# Substitutions in a minibinder against gluconokinase

The target is gluconokinase from Sordariomycetes.

Target sequence: MPHKISARRPSLDSLSGPTASGKTSIAKYLAETLDLKFVEGDDFHPKSNVEKMSHGEPLTDEDRWDWLQALWEHASLHPKGPGTEHHAITCSALKRQYRDILRESSEHAGDLRVHFLLLDAPEELLRERAAARQGHFAGPALVHTQFEIIERPENDEDDVLTVNVDQSVDDVHREALEKVEELLAKDPE

Starting binder: SERERIIREKQEFLERMQRLYAGLKRDVKENPDQMSPDEREAAIEILGIMKFLQVRLERRILELEAQ

Structure prediction before any mutation:
């Protein structure tokens, strides 16, 4: 069962990448295929956030982190028994320091493994995709800024694998699945 | 004992994580114009995940103490 991970230690599989890289689509595919818990954030907005969104009012940074903390607190409070749940998330762990924080924290949590998938694309491709989604002026400039802050995996980061998103959707999903399975195979059982 | 040493090491790390969390949260709240929108979004997402790991670490410490 190459797609079944029920006998392995729990994991937190982090998908990271620039805007328009397809993080959410890939995370949903992996969660469905590997029977992981995908943490769906929109379900956990406080009522005040829902009210703002229904009126088209943008959320502040404070609104967003209250939401994210509630989301993650909820996910941590739904145990299925000691260490049995696997999660797929999207996050912006683009910098080495963020990966180090998550990695060290999981080691101290005892039985949780953290793996990183970094979504890789030519900047030009993502500029084009962002322009199609957000209008032509803001999207391309934002993509460039994100490429300036990306810190690619270093030689000692063997828990970070990259996925090329300049492929068909099916090929991207296949590569992402293979990479997650490769990361899981490195874990002790 | 070895178990008591492990508990102490996890508690010390929890305190470090709480300080890192508080510092990053303060940077996001008090200096919103000194971060690019992408840096701020990344910081906010990381704060959420740090909370998840903090809760799991607190739970693990309690389990070890209850042994």
């Amino acid at each position: 069962m190459p797609h079944k991970i029920s006998a392995r230690r729990p994991s937190l599989d982090s998908l990271s990448g620039p805007t328009a890289s397809g993080k959410t689509s890939i995370a949903k595919y992996l969660a469905e295929t590997l029977d992981l818990k995908f943490v769906e954030g929109d379900d956990f907005h406080p009522k005040s956030n829902v009210e703002k969104m229904s009126h088209g009012e943008p959320l502040t940074d404070e609104d967003r982190w209250d939401w994210l903390q509630a989301l993650w607190e909820h996910a941590s409070l739904h145990p299925k028994g000691p260490g049995t749940e696997h999660h797929a998330i999207t996050c912006s762990a683009l910098k080495r320091q963020y990966r180090d924080i998550l990695r060290e924290s999981s080691e101290h949590a005892g039985d949780l493994r953290v793996h990183f998938l970094l979504l890789d694309a030519p900047e030009e491709l993502l500029r084009e995709r962002a322009a199609a989604r957000q209008g032509h002026f803001a999207g391309p400039a934002l993509v460039h800024t994100q490429f300036e802050i990306i810190e690619r995996p270093e030689n000692d980061e063997d828990d970070v694998l990259t996925v090329n998103v300049d492929q068909s959707v099916d090929d991207v999903h296949r590569e992402a699945l293979e990479k997650v399975e490769e990361l899981l195979a490195k874990d002790p059982e | 004992s070895e178990r008591e040493r492990i508990i102490r090491e996890k508690q010390e790390f929890l305190e470090r994580m709480q300080r890192l969390y508080a510092g990053l949260k303060r940077d996001v709240k008090e200096n919103p114009d000194q971060m690019s929108p992408d840096e701020r979004e990344a910081a906010i997402e990381i704060l959420g995940i740090m909370k998840f790991l903090q809760v799991r670490l607190e739970r693990r410490i309690l389990e070890l103490e209850a042994q």

All structures and binding effects described here are computed predictions, not experimental measurements.

## 1. Aspartate 38 to lysine, alanine 42 to glutamine

Changing the binder's aspartate 38 to lysine and alanine 42 to glutamine, both in helix 2, leaves predicted affinity about level. Asp38 grazes the target's Leu142, Thr145, Gln146 and Ile149, while Lys38 brushes only Gln146. Gln42 keeps alanine's contact with target Ser92 and reaches Ala93. These small shifts bring no net benefit, so the starting design remains the incumbent, the best so far.

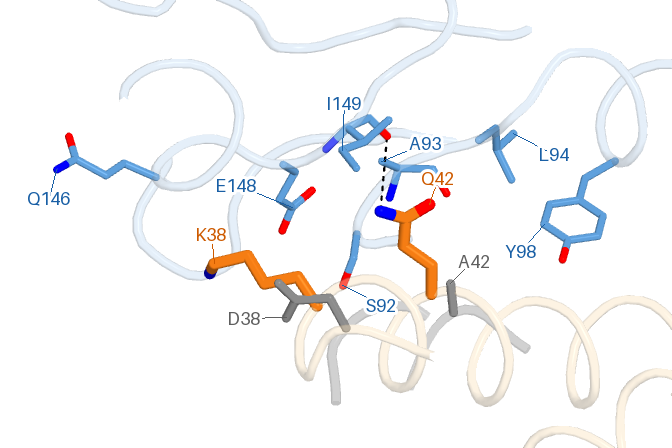
Aspartate 38 to lysine and alanine 42 to glutamine near target Ser92, Ala93 and Gln146, with old side chains gray, new ones orange and target residues blue. Each close-up shows one of several predicted models, with close polar atoms joined by dashes; a bond that most other predictions lack is treated as absent in the text.

## 2. Alanine 42 to valine, isoleucine 49 to threonine

With alanine 42 to valine and isoleucine 49 to threonine, predicted affinity falls. In the incumbent, Ile49 of helix 2 nestles among the target's Trp72, Ile89, Cys91 and Leu102. A smaller, polar threonine probably suits that hydrophobic pocket poorly. However, the variant cannot be placed reliably on the target, and the branched Val42 may share the blame.

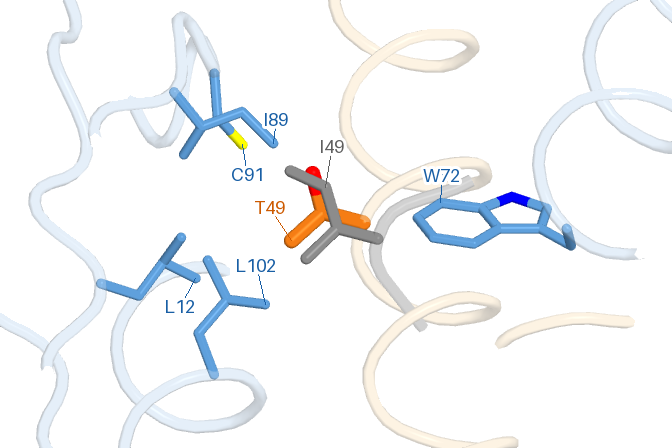
Isoleucine 49 to threonine, with target Trp72, Ile89, Cys91 and Leu102.

## 3. Phenylalanine 13 to glutamine, isoleucine 46 to tryptophan

Combining phenylalanine 13 to glutamine with isoleucine 46 to tryptophan is expected to give a weaker binder. The incumbent's Phe13, in helix 1, lies against target Glu104, Ser105 and His108, and its Ile46, in helix 2, meets Ala93, Tyr98 and Leu102. No dependable bound structure emerges for the variant. Losing the ring at 13, crowding at 46, or both could be responsible.

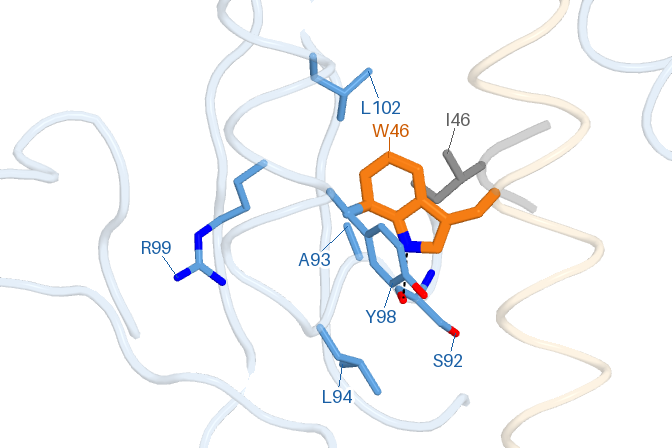
Isoleucine 46 to tryptophan, with target Ala93, Tyr98 and Leu102.

## 4. Isoleucine 46 to methionine

Isoleucine 46 to methionine makes little difference to predicted affinity. Met46 keeps target Tyr98 and Leu102 but lets go of Ala93, while the binder's Ile49 loses Leu102. The site appears to tolerate a flexible hydrophobic side chain of similar size without gaining from it, and Ile46 stays.

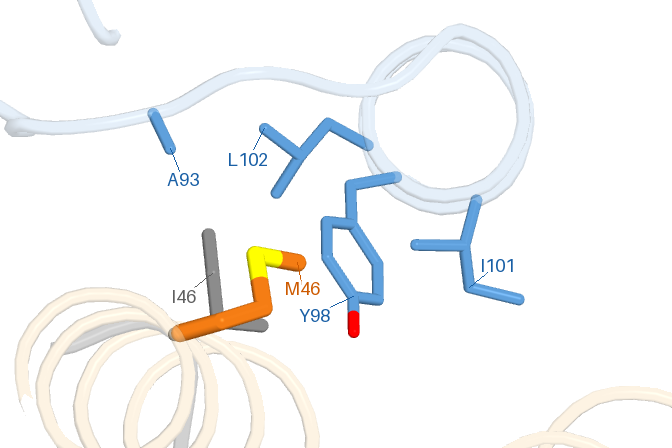
Isoleucine 46 to methionine, with target Ala93, Tyr98, Ile101 and Leu102.

## 5. Glutamate 45 to isoleucine, arginine 59 to asparagine

This variant changes glutamate 45 to isoleucine and arginine 59 to asparagine in helix 2, and predicted affinity holds steady. Glu45's hydrogen bonds to target Ser92 give way to faint contact with Ile89 and Thr90, and Arg59's bond to the target's Ser76 backbone disappears. New contacts, including binder Leu20 with target Ile101, may compensate, or those hydrogen bonds may be worth little. Neither substitution is kept.

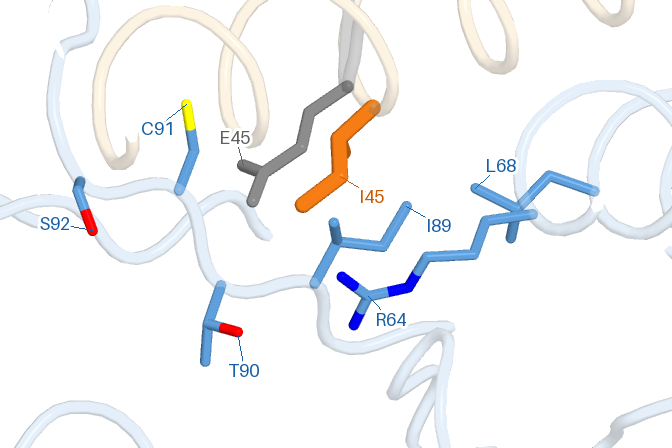
Glutamate 45 to isoleucine, with target Arg64, Ile89, Thr90 and Ser92.

## 6. Leucine 53 to phenylalanine

On changing leucine 53 to phenylalanine, predicted affinity rises sharply. This helix 2 position already touches the target's Leu102 and Ser105, and the ring extends its reach to Ser106 and Leu112. The likely explanation is that phenylalanine fills a partly hydrophobic hollow that leucine leaves underfilled. The variant becomes the incumbent.

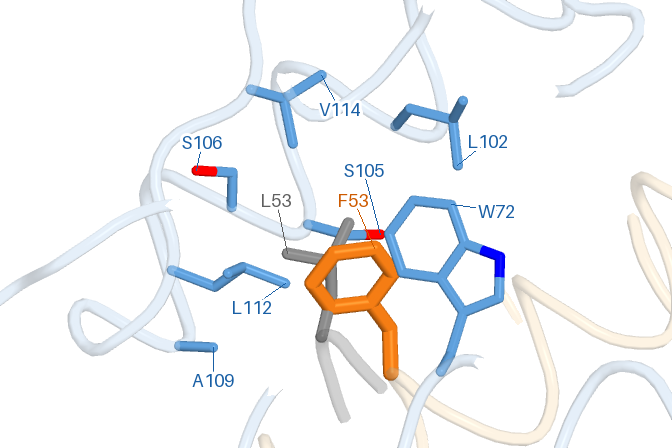
Leucine 53 to phenylalanine, with target Leu102, Ser105, Ser106 and Leu112.

## 7. Arginine 56 to glutamine, arginine 60 to lysine

Arginine 56 to glutamine and arginine 60 to lysine, late in helix 2, together lower predicted affinity. Arg56 forms a hydrogen bond with target Ser76 and a salt bridge with Asp111, whereas the shorter, neutral Gln56 only skims Ala109. Either residue at 60 lightly touches target His108 and Ala109. That makes position 56 the likelier cause, although the pair does not isolate it.

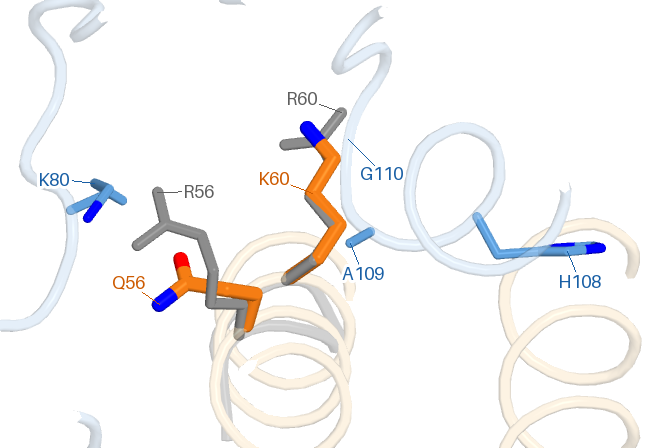
Arginine 56 to glutamine and arginine 60 to lysine near target His108 and Ala109, with the old binder overlaid on the new pose.

## 8. Arginine 56 to aspartate

With arginine 56 to aspartate alone, the design is expected to be a much weaker binder. Its placement on the target is too uncertain to read new contacts. Aspartate presumably forfeits the salt bridge and may also repel target Asp111, consistent with the milder loss in the glutamine variant. Arg56 stays.

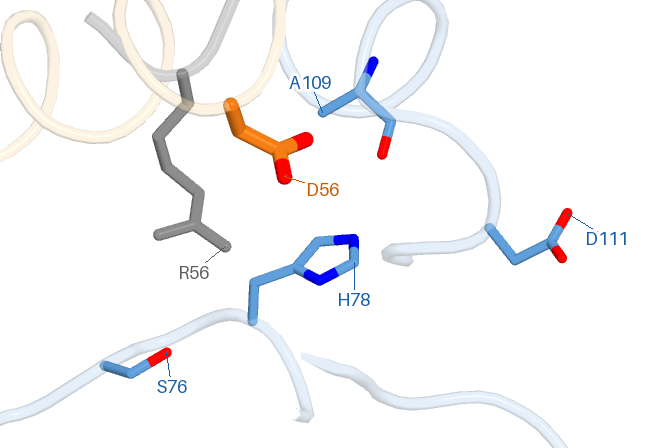
Arginine 56 to aspartate, with target Ser76, His78, Ala109 and Asp111.

## 9. Leucine 47 to alanine

Leucine 47 to alanine, in helix 2, produces a large rise in predicted affinity. Ala47 still touches target Trp65, and its backbone now hydrogen-bonds to Gln69. The binder's helix 1 gains too: Met17, Tyr21 and Val28 pick up target Ile101, Gln69 and Trp65, respectively. Leucine's bulk may hold the surfaces apart, while a small, helix-friendly alanine lets them settle together. Ala47 joins Phe53 in the incumbent.

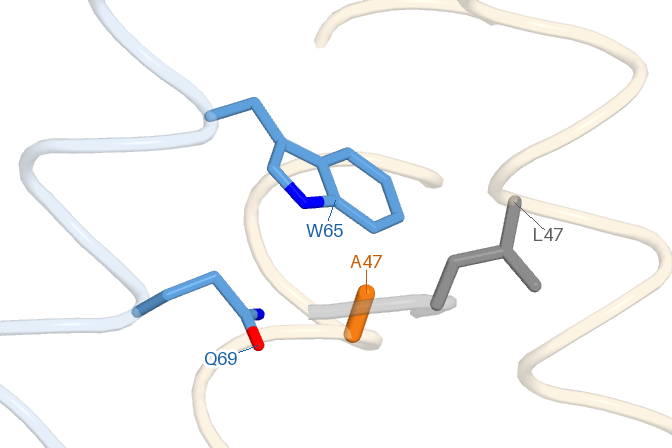
Leucine 47 to alanine, with target Trp65 and Gln69.

## 10. Phenylalanine 13 to lysine

When the substitution is phenylalanine 13 to lysine, predicted affinity falls. The incumbent's ring spans Ile101, Glu104, Ser105 and His108 on a target helix, and lysine retains only His108. Nearby, binder Lys10 loses its hold on His108, and binder Arg16 its salt bridge to Glu104. A flexible, charged chain seems a poor stand-in for a broad ring, even beside a target glutamate.

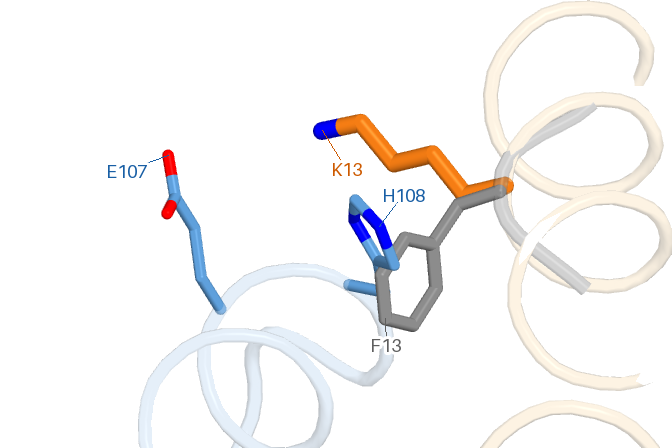
Phenylalanine 13 to lysine near target Glu107 and His108, with the old binder overlaid on the new pose.

## 11. Methionine 17 to tryptophan, lysine 29 to phenylalanine

Pairing methionine 17 to tryptophan with lysine 29 to phenylalanine in helix 1 sends predicted affinity steeply down. Met17 rests on target Ile101, but Trp17 makes only glancing contact with Ser105. Phe29 keeps lysine's contacts with target Glu62 and Trp65 and adds Asp61. Tryptophan may be too bulky, and phenylalanine removes a positive charge beside acidic residues, but their effects cannot be separated.

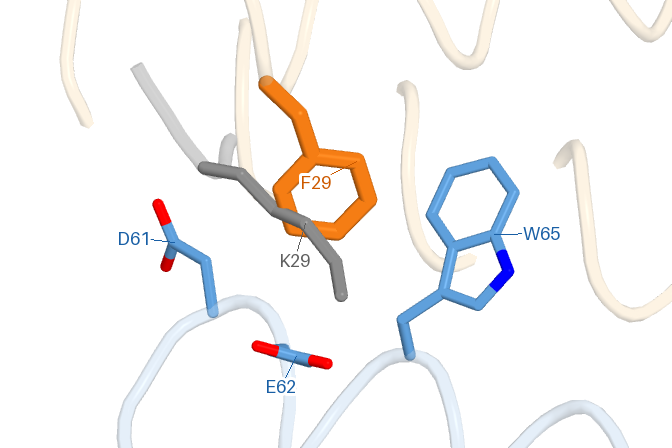
Lysine 29 to phenylalanine, with target Asp61, Glu62 and Trp65.

## 12. Lysine 51 to arginine

Lysine 51 to arginine, in helix 2, is expected to bind about as well as the incumbent. Both side chains lie against target Gln69 and Glu73, and arginine adds a salt bridge to Glu73. The cost of taking charged groups out of water may cancel that gain. Lys51 is retained.

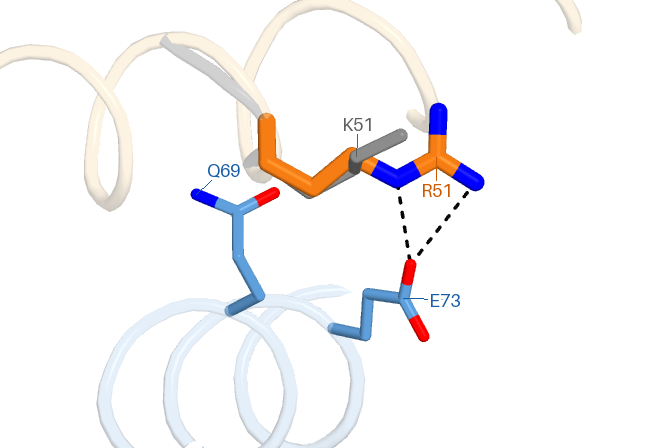
Lysine 51 to arginine, with target Gln69 and Glu73.

## 13. Phenylalanine 13 to leucine, arginine 60 to lysine

The variant carrying phenylalanine 13 to leucine and arginine 60 to lysine is predicted to bind more weakly. Leu13 keeps target Glu104 and His108 but misses Ile101 and Ser105, while Lys60 gives up only a marginal contact with Ala109. Position 13 is the more plausible cause, which would mean that hydrophobicity alone is not enough there.

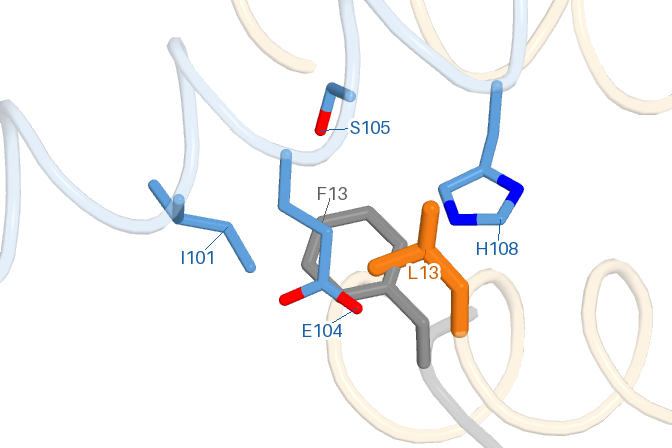
Phenylalanine 13 to leucine, with target Ile101, Glu104, Ser105 and His108.

## 14. Phenylalanine 13 to methionine

For phenylalanine 13 to methionine, predicted affinity falls a long way. Met13 holds target Glu104, Ser105 and His108 but loses Ile101, as does the binder's Met17. Farther off, binder Phe52 and Arg56 lose target Pro82. Every variant lacking Phe13 fares worse, suggesting that the flat aromatic ring matters, though the contacts do not explain why methionine costs more than lysine.

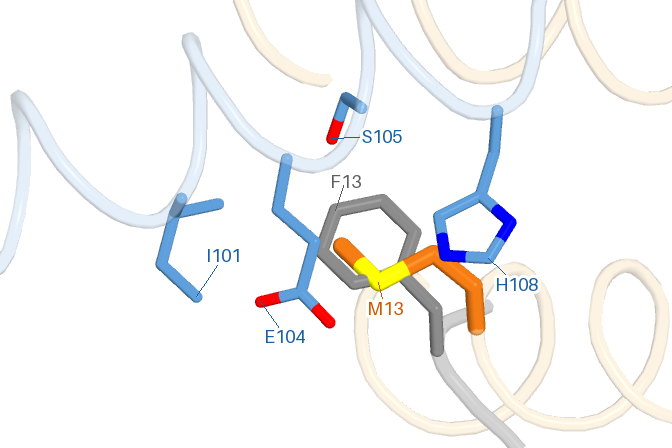
Phenylalanine 13 to methionine, with target Ile101, Glu104, Ser105 and His108.

## 15. Leucine 20 to phenylalanine

Changing leucine 20 to phenylalanine in helix 1 leaves predicted affinity essentially unchanged. The ring keeps target Ile101 and adds Gln97 and Tyr98, but binder Met17 loses Ile101 and binder Arg56 loses its hydrogen bond to the Pro82 backbone. Gains and losses may offset each other, and the incumbent stands.

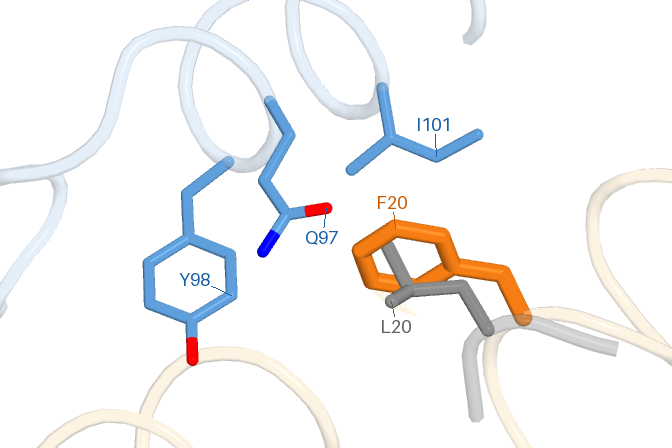
Leucine 20 to phenylalanine, with target Gln97, Tyr98 and Ile101.

## 16. Aspartate 38 to glycine, leucine 57 to isoleucine

With aspartate 38 to glycine and leucine 57 to isoleucine, the variant is expected to be a stronger binder. Near the start of helix 2, Asp38's hydrogen bonds to target Thr19 and Gln146 are replaced by one from the Gly38 backbone to Thr145. Binder Pro37 and Glu41 also engage Thr145 and Gln146, respectively, perhaps because glycine allows a closer approach. Farther along, Ile57 keeps leucine's contact with target His108 and adds Ser105 and Ala109. Either substitution could supply the gain, and both are carried forward.

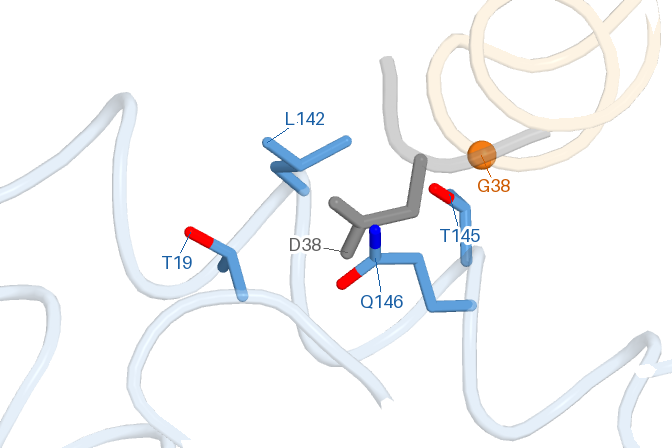
Aspartate 38 to glycine, with target Thr19, Leu142, Thr145 and Gln146.

## What this target wants from a binder

The best design of the series carries Gly38, Ala47, Phe53 and Ile57. Its interface is modelled with confidence, and its predicted affinity is far above that of the start.

Final binder: SERERIIREKQEFLERMQRLYAGLKRDVKENPDQMSPGEREAAIEIAGIMKFFQVRIERRILELEAQ

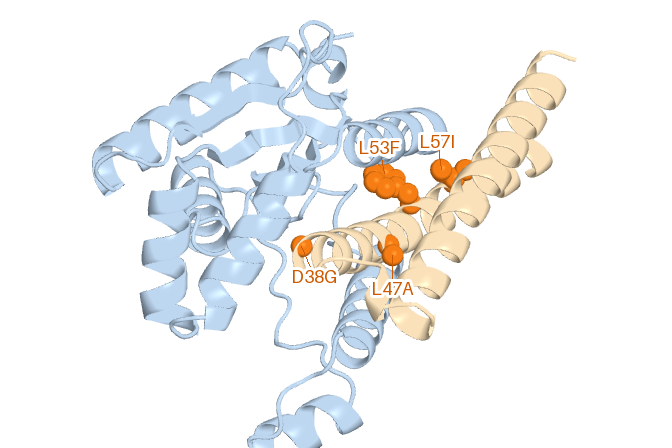
The whole final complex, with the target pale blue, the binder pale orange and side chains that differ from the start as orange spheres.

The predictions favor a hydrophobic face on helix 2, where Ile46, Ile49, Phe52 and Phe53 cover the target surface around Trp72, Tyr98, Leu102 and Leu112. The clearest preferences are for phenylalanine at 53, a small residue at 47 beside target Trp65, arginine at 56 opposite target Asp111, and phenylalanine at 13 against the target helix bearing Ile101 and His108. Gly38 and Ile57 are supported only as a pair.

The predictions argue against replacing Phe13, putting an acid at 56 or keeping leucine at 47. Paired substitutions also cast doubt, less firmly, on a polar residue at 49, tryptophan at 17 or 46, and removing the charge at 29. An extra salt bridge at 51 or a larger ring at 20 brings no predicted benefit, so matching each side chain to its site appears to matter more than simply adding contacts.